A phenylalanine set between two prolines marks this site on the energy transducer TonB from Prosthecochloris, shown here as what may be a single domain. The binder is a nanobody. All structures and binding effects are computed predictions, not experimental measurements.

Target sequence: MEHQKYYPRMAKRLSHEGVVHLKLVIAANGSIAELKLLMSSGYSSLDNAALEAVKKAAPFPDPQGYDRKDIALTIPLSYSLY

Starting nanobody: QVQLQESGGGLVQAGGSLRLSCAASGHISSIHIMGWFRQAPGKEREFVGAINLRSGRTSYADSVKDRFTISRDNAKNTVYLEMNNLKPEDTAVYYCAANKLNLVDSPLAPLYNYWGQGTQVTVSS

Predicted structure:
Amino acid sequence: MEHQKYYPRMAKRLSHEGVVHLKLVIAANGSIAELKLLMSSGYSSLDNAALEAVKKAAPFPDPQGYDRKDIALTIPLSYSLY
Amino acid sequence: QVQLQESGGGLVQAGGSLRLSCAASGHISSIHIMGWFRQAPGKEREFVGAINLRSGRTSYADSVKDRFTISRDNAKNTVYLEMNNLKPEDTAVYYCAANKLNLVDSPLAPLYNYWGQGTQVTVSS
């Protein structure tokens, strides 16, 4: 039930699970400078859901205020039904 | 929006124990992970540990592994940090943070969307 908000309906129905690896570059103002798929979960529905989840989670504020231009991260998003 | 409120900080002797709490309020259905970070004077904020609110899975920095435990009370939307065998080097301001993404592990402060005001923990020798 709580999984519906971040889990694609068809992927849940078909019991698809996996981890999506994304490249995320966060600009100094917390906006997304780059976002792309690095490693597929094996299911395009989960891959697309992960990309959309990151877009919706922005902005990513910097709580420390240290001098930075862009922050490049590799982030693994998990999709599990249990 | 999500608000985070830490409590339980204070002064404790080396070898002692302390439990911090972080209560979440607001749009709490949007968060997947709650974590703890700490910052000593003149140092960068460092990861302490995190808990996935849906699975209950925890992760810890190596420096606190086996001494610190993260737990949750879903009915109260509260996460706890139990700190045992405290050392002077654990002295820091401890911050609760929350992440909107369901990450495998979550040591990266830039990914956390919400932060508490911090609570001071001082460990005397």

Numbering is sequential along each chain. In the starting model, the binder's CDR3 loop sets Leu101 against that phenylalanine, target Phe60, and against Ala53, Val54 and Ala57 of a target helix. Binder Leu103, Val104, Pro110 and Leu111 lie along a largely hydrophobic stretch of target strand, from Ile71 to Leu77. Each candidate makes replacements in the parent sequence, meaning the best nanobody so far.

## Candidate 1

Q: What follows from N52R in CDR2 and P110F in CDR3?

A: Predicted affinity is far lower. Binder Asn52 has no stable contact in the parent sequence, while Pro110 rests on target Ile71. The candidate cannot be placed reliably on the target, so contacts cannot show which replacement is responsible.

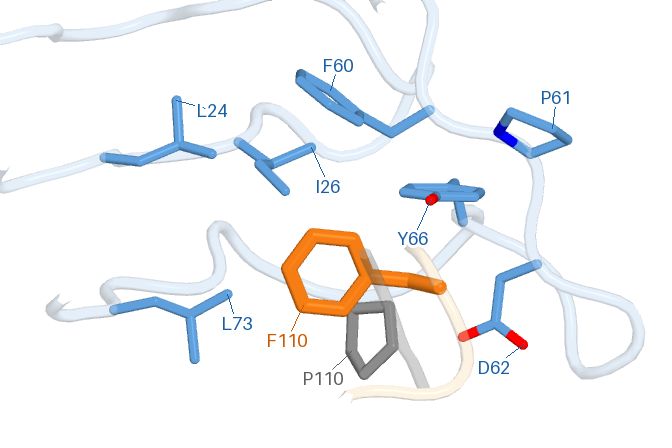
P110F is shown with the old side chain gray, the new one orange, and target residues including Ile26, Phe60 and Leu73 blue. The close-ups each come from a single predicted structure, whose polar contacts are dashed; only those that persist from model to model count as bonds in the text.

## Candidate 2

Q: How do R54P in CDR2 and N113H in CDR3 fare?

A: Predicted affinity is about unchanged, and the parent sequence stays. Binder His113 keeps asparagine's hydrogen bond to the target's Ala57 backbone and adds packing against Ala57, Phe60 and Pro61. Binder Pro54 gives up arginine's contact with target Tyr6 and only grazes His3. Gain and loss may cancel.

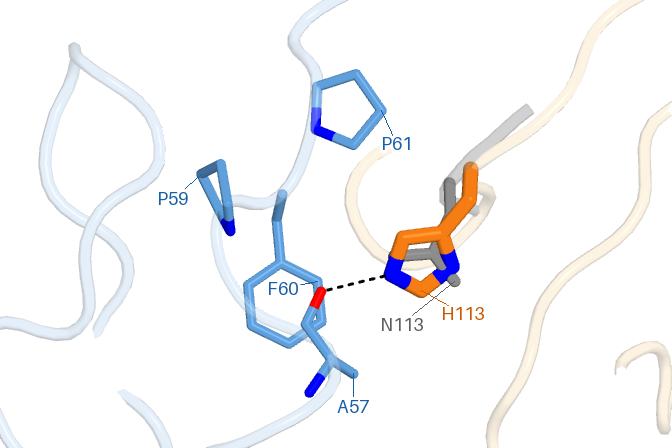
N113H is shown beside target Ala57, Pro59, Phe60 and Pro61.

## Candidate 3

Q: What does P110F do alone?

A: It is predicted to destabilize the complex greatly. Where proline sits against target Ile71, phenylalanine yields no dependable binding geometry. This replacement is therefore enough to cause a drop like that of candidate 1. Proline restricts the backbone and may help shape CDR3 in this parent sequence.

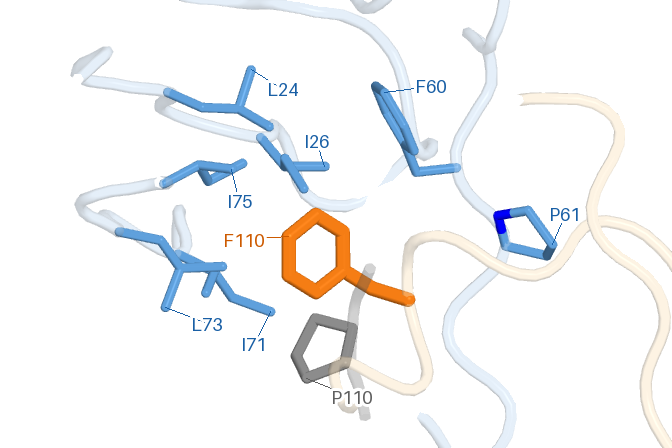
P110F appears among target Phe60, Ile71, Leu73 and Ile75.

## Candidate 4

Q: What happens when N52R joins the CDR3 replacements N99A and Y112I?

A: The candidate is predicted to bind better and becomes the parent sequence. Binder positions 52 and 99 have no steady contact before or after, and position 112 still just brushes target Pro61. Elsewhere, binder Arg54 gains packing with target His3, while binder Leu103 and Leu111 lose theirs with target Leu77 and Phe60, respectively. These contacts do not explain the gain, and no single replacement can be credited.

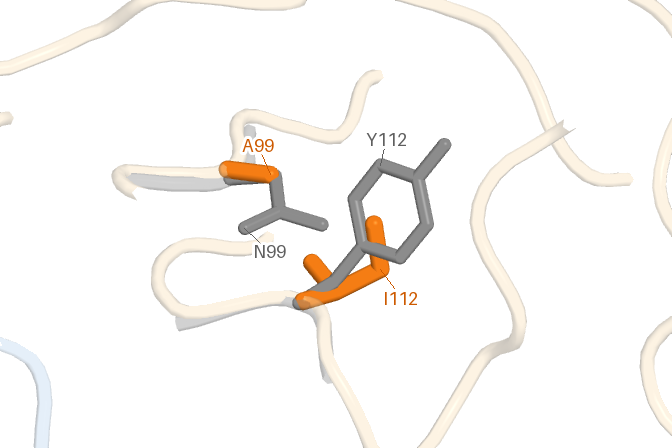
Y112I and N99A are shown with no target residue close enough to draw.

## Candidate 5

Q: How does the complex respond to L103R and P110I in CDR3?

A: The pair is computed to be highly unfavorable. In the parent sequence, Leu103 skims target Ile75, Pro76 and Leu77, and binder Pro110 meets target Ile71; the candidate has no reliable placement. A charge beside this nonpolar strand could be costly, as could losing proline's rigidity.

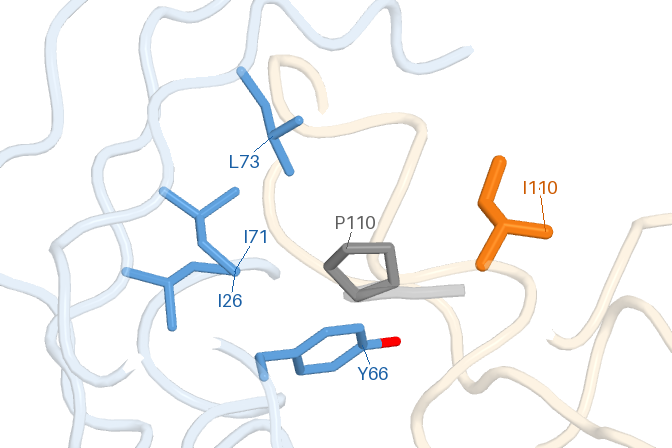
P110I is overlaid on the parent's pose near target Ile26, Tyr66, Ile71 and Leu73.

## Candidate 6

Q: What is the effect of K100V and A109V, both in CDR3?

A: Predicted affinity is much lower. Binder Lys100 had lain against target Ala57, Ala109 had no lasting contact, and the new complex is too uncertain to read. Valine branches close to the backbone, so either replacement might distort the loop.

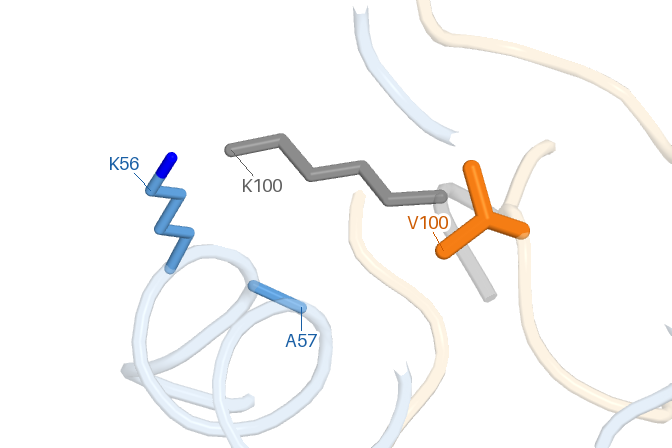
K100V is overlaid on the parent's pose beside target Lys56 and Ala57.

## Candidate 7

Q: Where does R57K in CDR2 lead, together with D105Y and P107T in CDR3?

A: The candidate is predicted to bind worse. Binder Tyr105 packs against target Pro76, which aspartate hardly reached, but binder Arg54 loses target His3. Binder positions 57 and 107 make no steady contact in either form. The cause is unclear, and added packing evidently does not guarantee a gain.

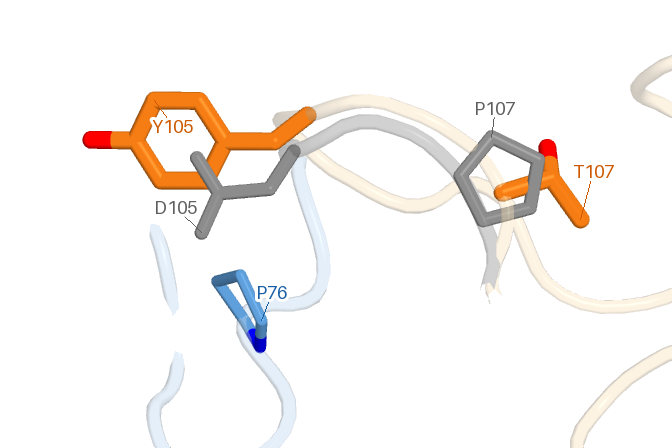
D105Y and P107T are shown with target Pro76.

## Candidate 8

Q: How does P110F behave in the parent sequence from candidate 4?

A: It is computed to be strongly unfavorable. This time the complex can be modelled, and binder Phe110 touches target Ile71 just as proline does. The contacts leave the loss unexplained, although an effect on loop shape remains plausible.

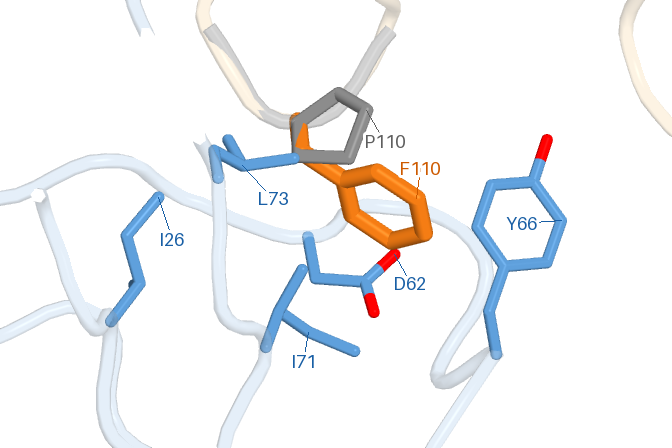
P110F is drawn with target Ile26, Tyr66, Ile71 and Leu73.

## Candidate 9

Q: What comes of L103I and D105V in CDR3?

A: The pair is predicted to stabilize the complex and is carried forward. Glancing contacts become real packing: binder Ile103 against target Ile75, Pro76 and Leu77, and binder Val105 against target Pro76. Both side chains are hydrophobic and favor an extended backbone, which probably suits this strand.

Other contacts shift too. Binder His32 moves from target Tyr6 to Lys5, binder Ser55 gains a hydrogen bond to target Glu2, and binder Arg54 leaves target His3. The backbone of binder Asn102 now bonds to target Gln4 instead of Ser78.

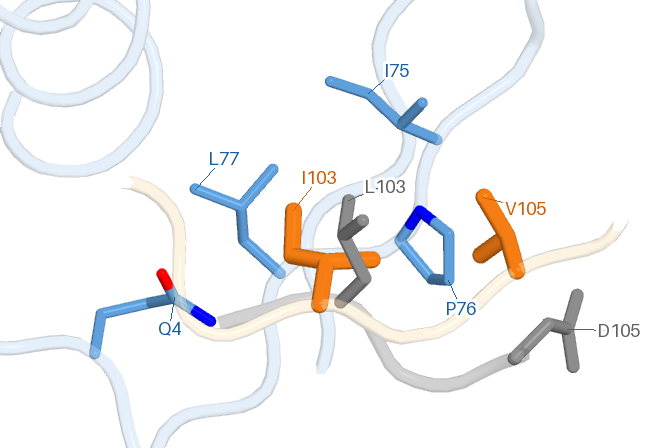
L103I and D105V are shown with target Gln4, Ile75, Pro76 and Leu77.

## Candidate 10

Q: How do S55I in CDR2 and L101G and L111K in CDR3 fare together?

A: The candidate is predicted to bind far worse, and no trustworthy pose emerges. S55I removes the hydroxyl that bonds to target Glu2. L101G deletes the side chain covering the target's helix and Phe60, and L111K puts a charge where leucine met target Leu73 and Ile75. Any of these could contribute.

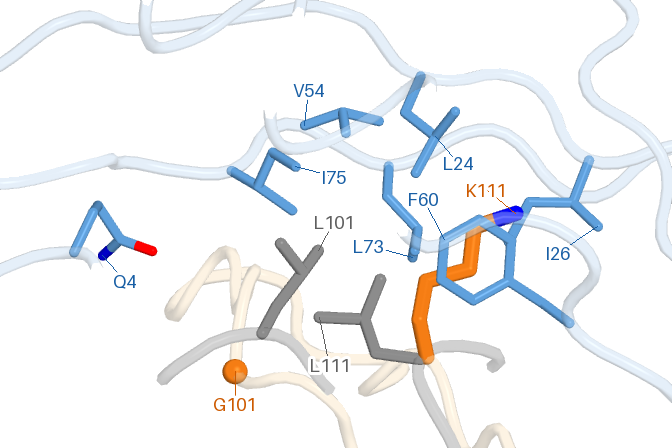
L101G and L111K are overlaid on the parent's pose near target Val54, Phe60, Leu73 and Ile75.

## Candidate 11

Q: What if R52N restores the starting CDR2 residue while I103T alters CDR3?

A: Predicted affinity is lower. Binder Arg52 by now forms a salt bridge with target Glu2, which neutral asparagine cannot replace. The smaller, more polar Thr103 keeps target Leu77 but loses Ile75 and Pro76. Binder His32, Ser55 and Asn102 also lose contacts at the target's N-terminal end, while binder Arg54 returns to target Tyr6. Both lost charge pairing and reduced packing may matter.

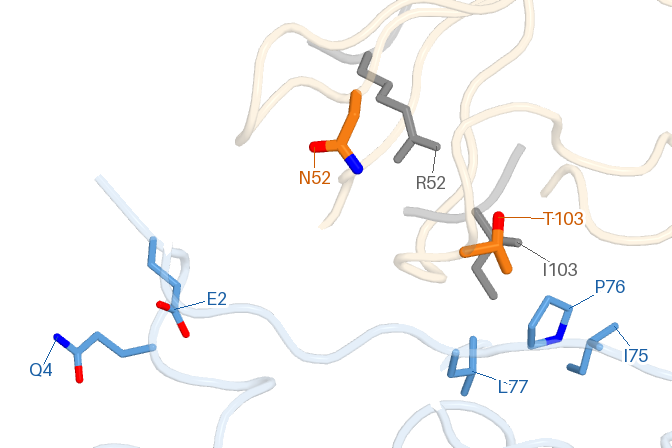
I103T and R52N are shown with target Glu2, Ile75, Pro76 and Leu77.

## Candidate 12

Q: What does H32S in CDR1 change?

A: Predicted affinity is higher, and Ser32 enters the parent sequence. Histidine had leaned on target Lys5, whereas serine makes no steady contact and binder Arg54 takes over that packing. The smaller side chain may make room for CDR2 to settle against the target's N-terminal segment.

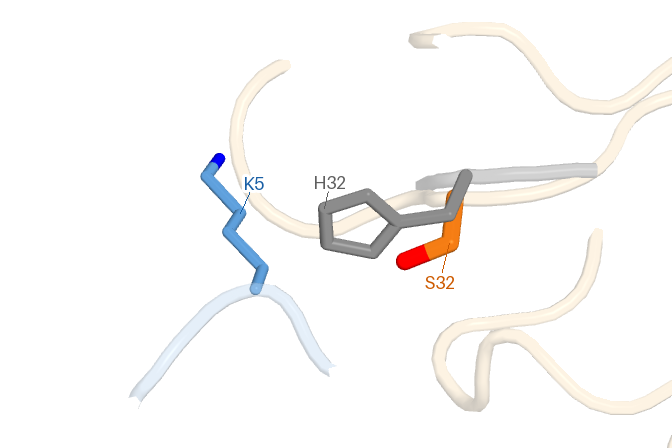
H32S is shown beside target Lys5.

## Candidate 13

Q: What results from pairing P107T with P110F in CDR3?

A: The pair is computed to be roughly neutral and is not kept. Binder Pro107 now rests on target Leu73, and threonine meets Ile75 instead. Binder Phe110 retains proline's contacts with target Ile71 and Leu73. Binder Ile103 loses its strand packing, while binder Asn102, Val104 and Leu111 gain target Glu2, Pro76 and Phe60, respectively. Phenylalanine's cost thus seems to depend on context, whether Thr107 or the replacements already adopted.

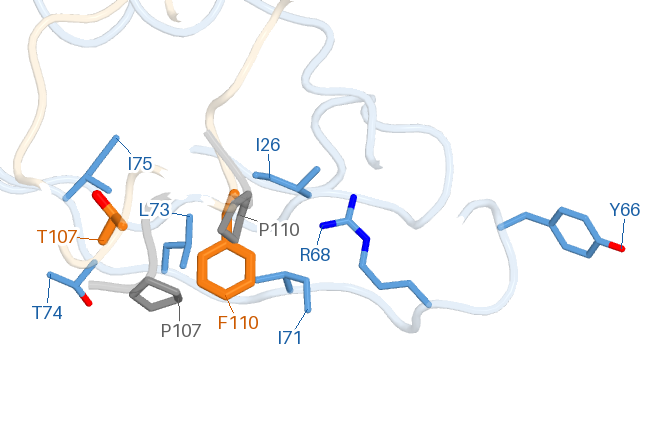
P110F and P107T appear with target Ile71, Leu73, Thr74 and Ile75.

## Candidate 14

Q: What follows from S55I in CDR2 with L101S and P110L in CDR3?

A: The combination is predicted to destabilize the complex severely, leaving no credible pose. The replaced residues had bonded to target Glu2, covered the helix and Phe60, and met Ile71 and Leu73. Small, polar Ser101 seems a poor match for its hydrophobic patch, but its effect is not isolated.

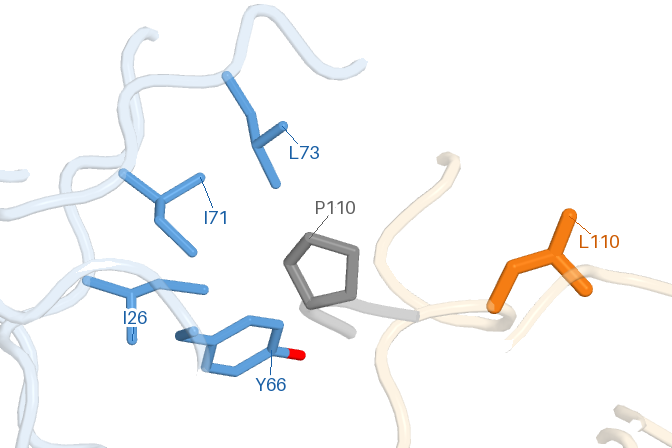
P110L is overlaid on the parent's pose near target Ile26, Tyr66, Ile71 and Leu73.

## Candidate 15

Q: How does P107F in CDR3 fare alone?

A: The candidate is predicted to bind much worse. Binder Pro107 sits against target Leu73, but phenylalanine finds no steady partner despite its larger hydrophobic surface. Since threonine is tolerated in candidate 13, bulk may matter more here than the loss of proline.

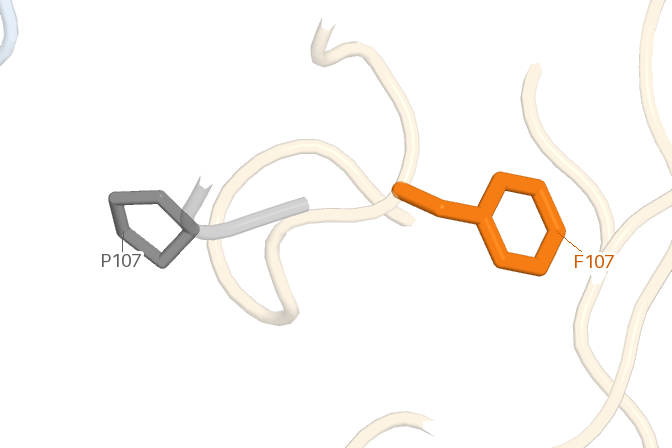
P107F is shown with the parent laid onto the new pose and no target residue close enough to draw.

## Candidate 16

Q: What is the effect of N102K in CDR3?

A: Predicted affinity is far lower. Binder Lys102 preserves the hydrogen bonds to target His3 and Gln4 and adds packing against Glu2. However, binder Arg52 loses target Glu2, and binder Arg54 loses target Lys5. The extra positive charge may displace these arginines from the N-terminal segment.

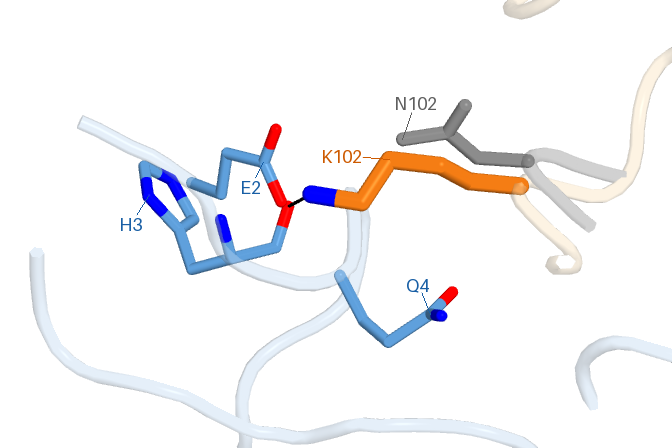
N102K is drawn with target Glu2, His3 and Gln4.

## Candidate 17

Q: What happens with R52N and S55G in CDR2 plus I112Y in CDR3?

A: The set is computed to be very unfavorable. Binder positions 52 and 55 both let go of target Glu2, while position 112 stays marginal near target Pro61. Binder Arg54, Leu101 and Asn102 lose target Lys5, Phe60 and His3, respectively, and new contacts with target Tyr6 and Ile75 do not compensate. Releasing Glu2 is a plausible cause, though I112Y may contribute.

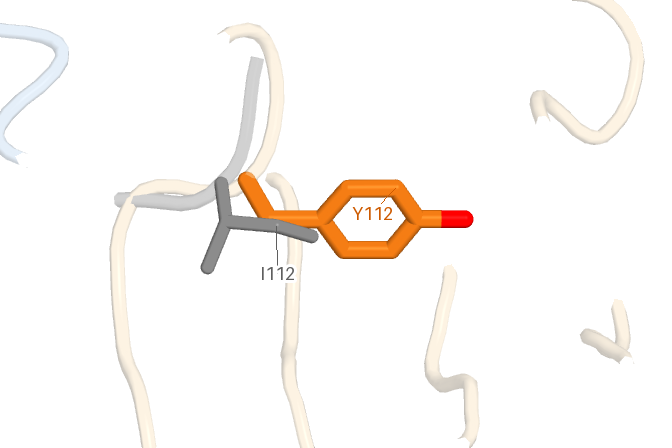
I112Y is shown with no target residue near enough to draw.

## Candidate 18

Q: How does the complex respond to P110W in CDR3?

A: The replacement is predicted to destabilize it. Binder Trp110 keeps target Ile71 and Leu73 and also reaches Arg68, and other binder residues gain contacts with target Phe60 and Gln64. Yet binder Ser55 loses its bond to target Glu2, and binder Ile103 slips off target Ile75. Accommodating the large ring may shift the binder away from more useful contacts.

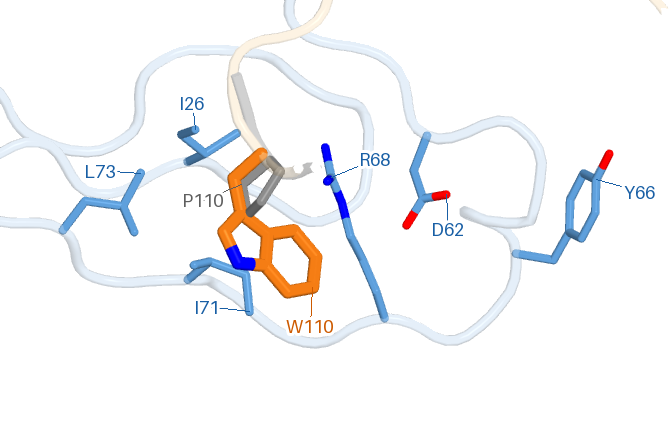
P110W appears among target Tyr66, Arg68, Ile71 and Leu73.

## Candidate 19

Q: What does N102Q in CDR3 do?

A: The candidate is predicted to bind about as well, so the parent sequence stands. Binder Gln102 keeps its backbone bond to target Gln4 and trades the bond to His3 for packing and a hydrogen bond with Glu2. Binder Trp115 gains a bond to the target's Pro61 backbone. Tolerance of this longer, neutral side chain suggests that charge is lysine's difficulty here.

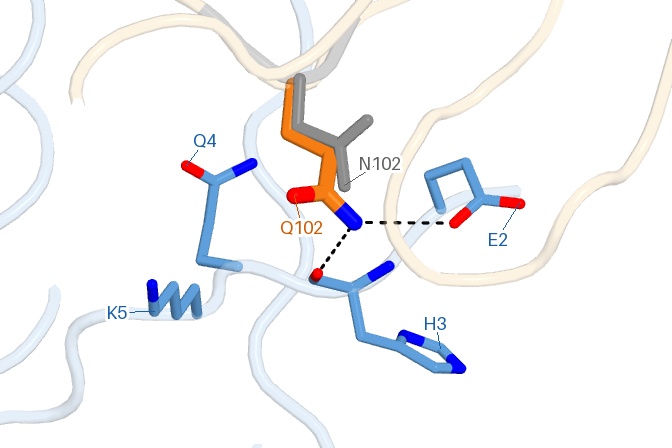
N102Q is shown with target Glu2, His3, Gln4 and Lys5.

## What the predictions favor

The best design is candidate 12, which carries H32S, N52R, N99A, L103I, D105V and Y112I. Its predicted affinity is far higher than the starting nanobody's, and its interface is modelled with confidence.

Final sequence: QVQLQESGGGLVQAGGSLRLSCAASGHISSISIMGWFRQAPGKEREFVGAIRLRSGRTSYADSVKDRFTISRDNAKNTVYLEMNNLKPEDTAVYYCAAAKLNIVVSPLAPLINYWGQGTQVTVSS

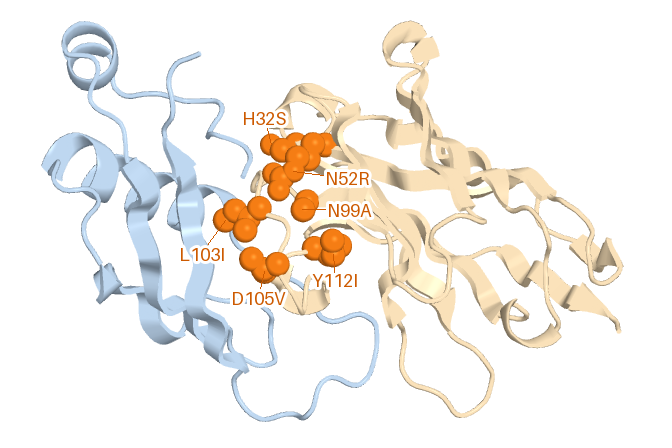
The whole final complex shows the target in pale blue and the binder in pale orange, with side chains that differ from the start as orange spheres.

The predictions favor a CDR3 with compact hydrophobic side chains. Binder Leu101 covers the target's helix and Phe60, while binder Ile103, Val105, Pro107, Pro110 and Leu111 follow the target from Ile71 to Leu77. Alongside them, binder Asn113 bonds to the target backbone at Ala57 and Pro59, and framework Arg45 and Trp115 rest on target Pro63.

At the target's N-terminal segment they favor polar partners. Binder Arg52, Ser55 and Arg57 surround target Glu2, and binder Arg54 engages target His3 and Lys5. A neutral amide suits binder position 102, and a small serine suits position 32.

They disfavor lysine at binder position 102, phenylalanine at 107 and, in most settings tried, replacement of Pro110. With less certainty, because the replacements come in groups, they also argue against shrinking Leu101, placing polar or charged residues at 103 or 111, and removing the partners of target Glu2.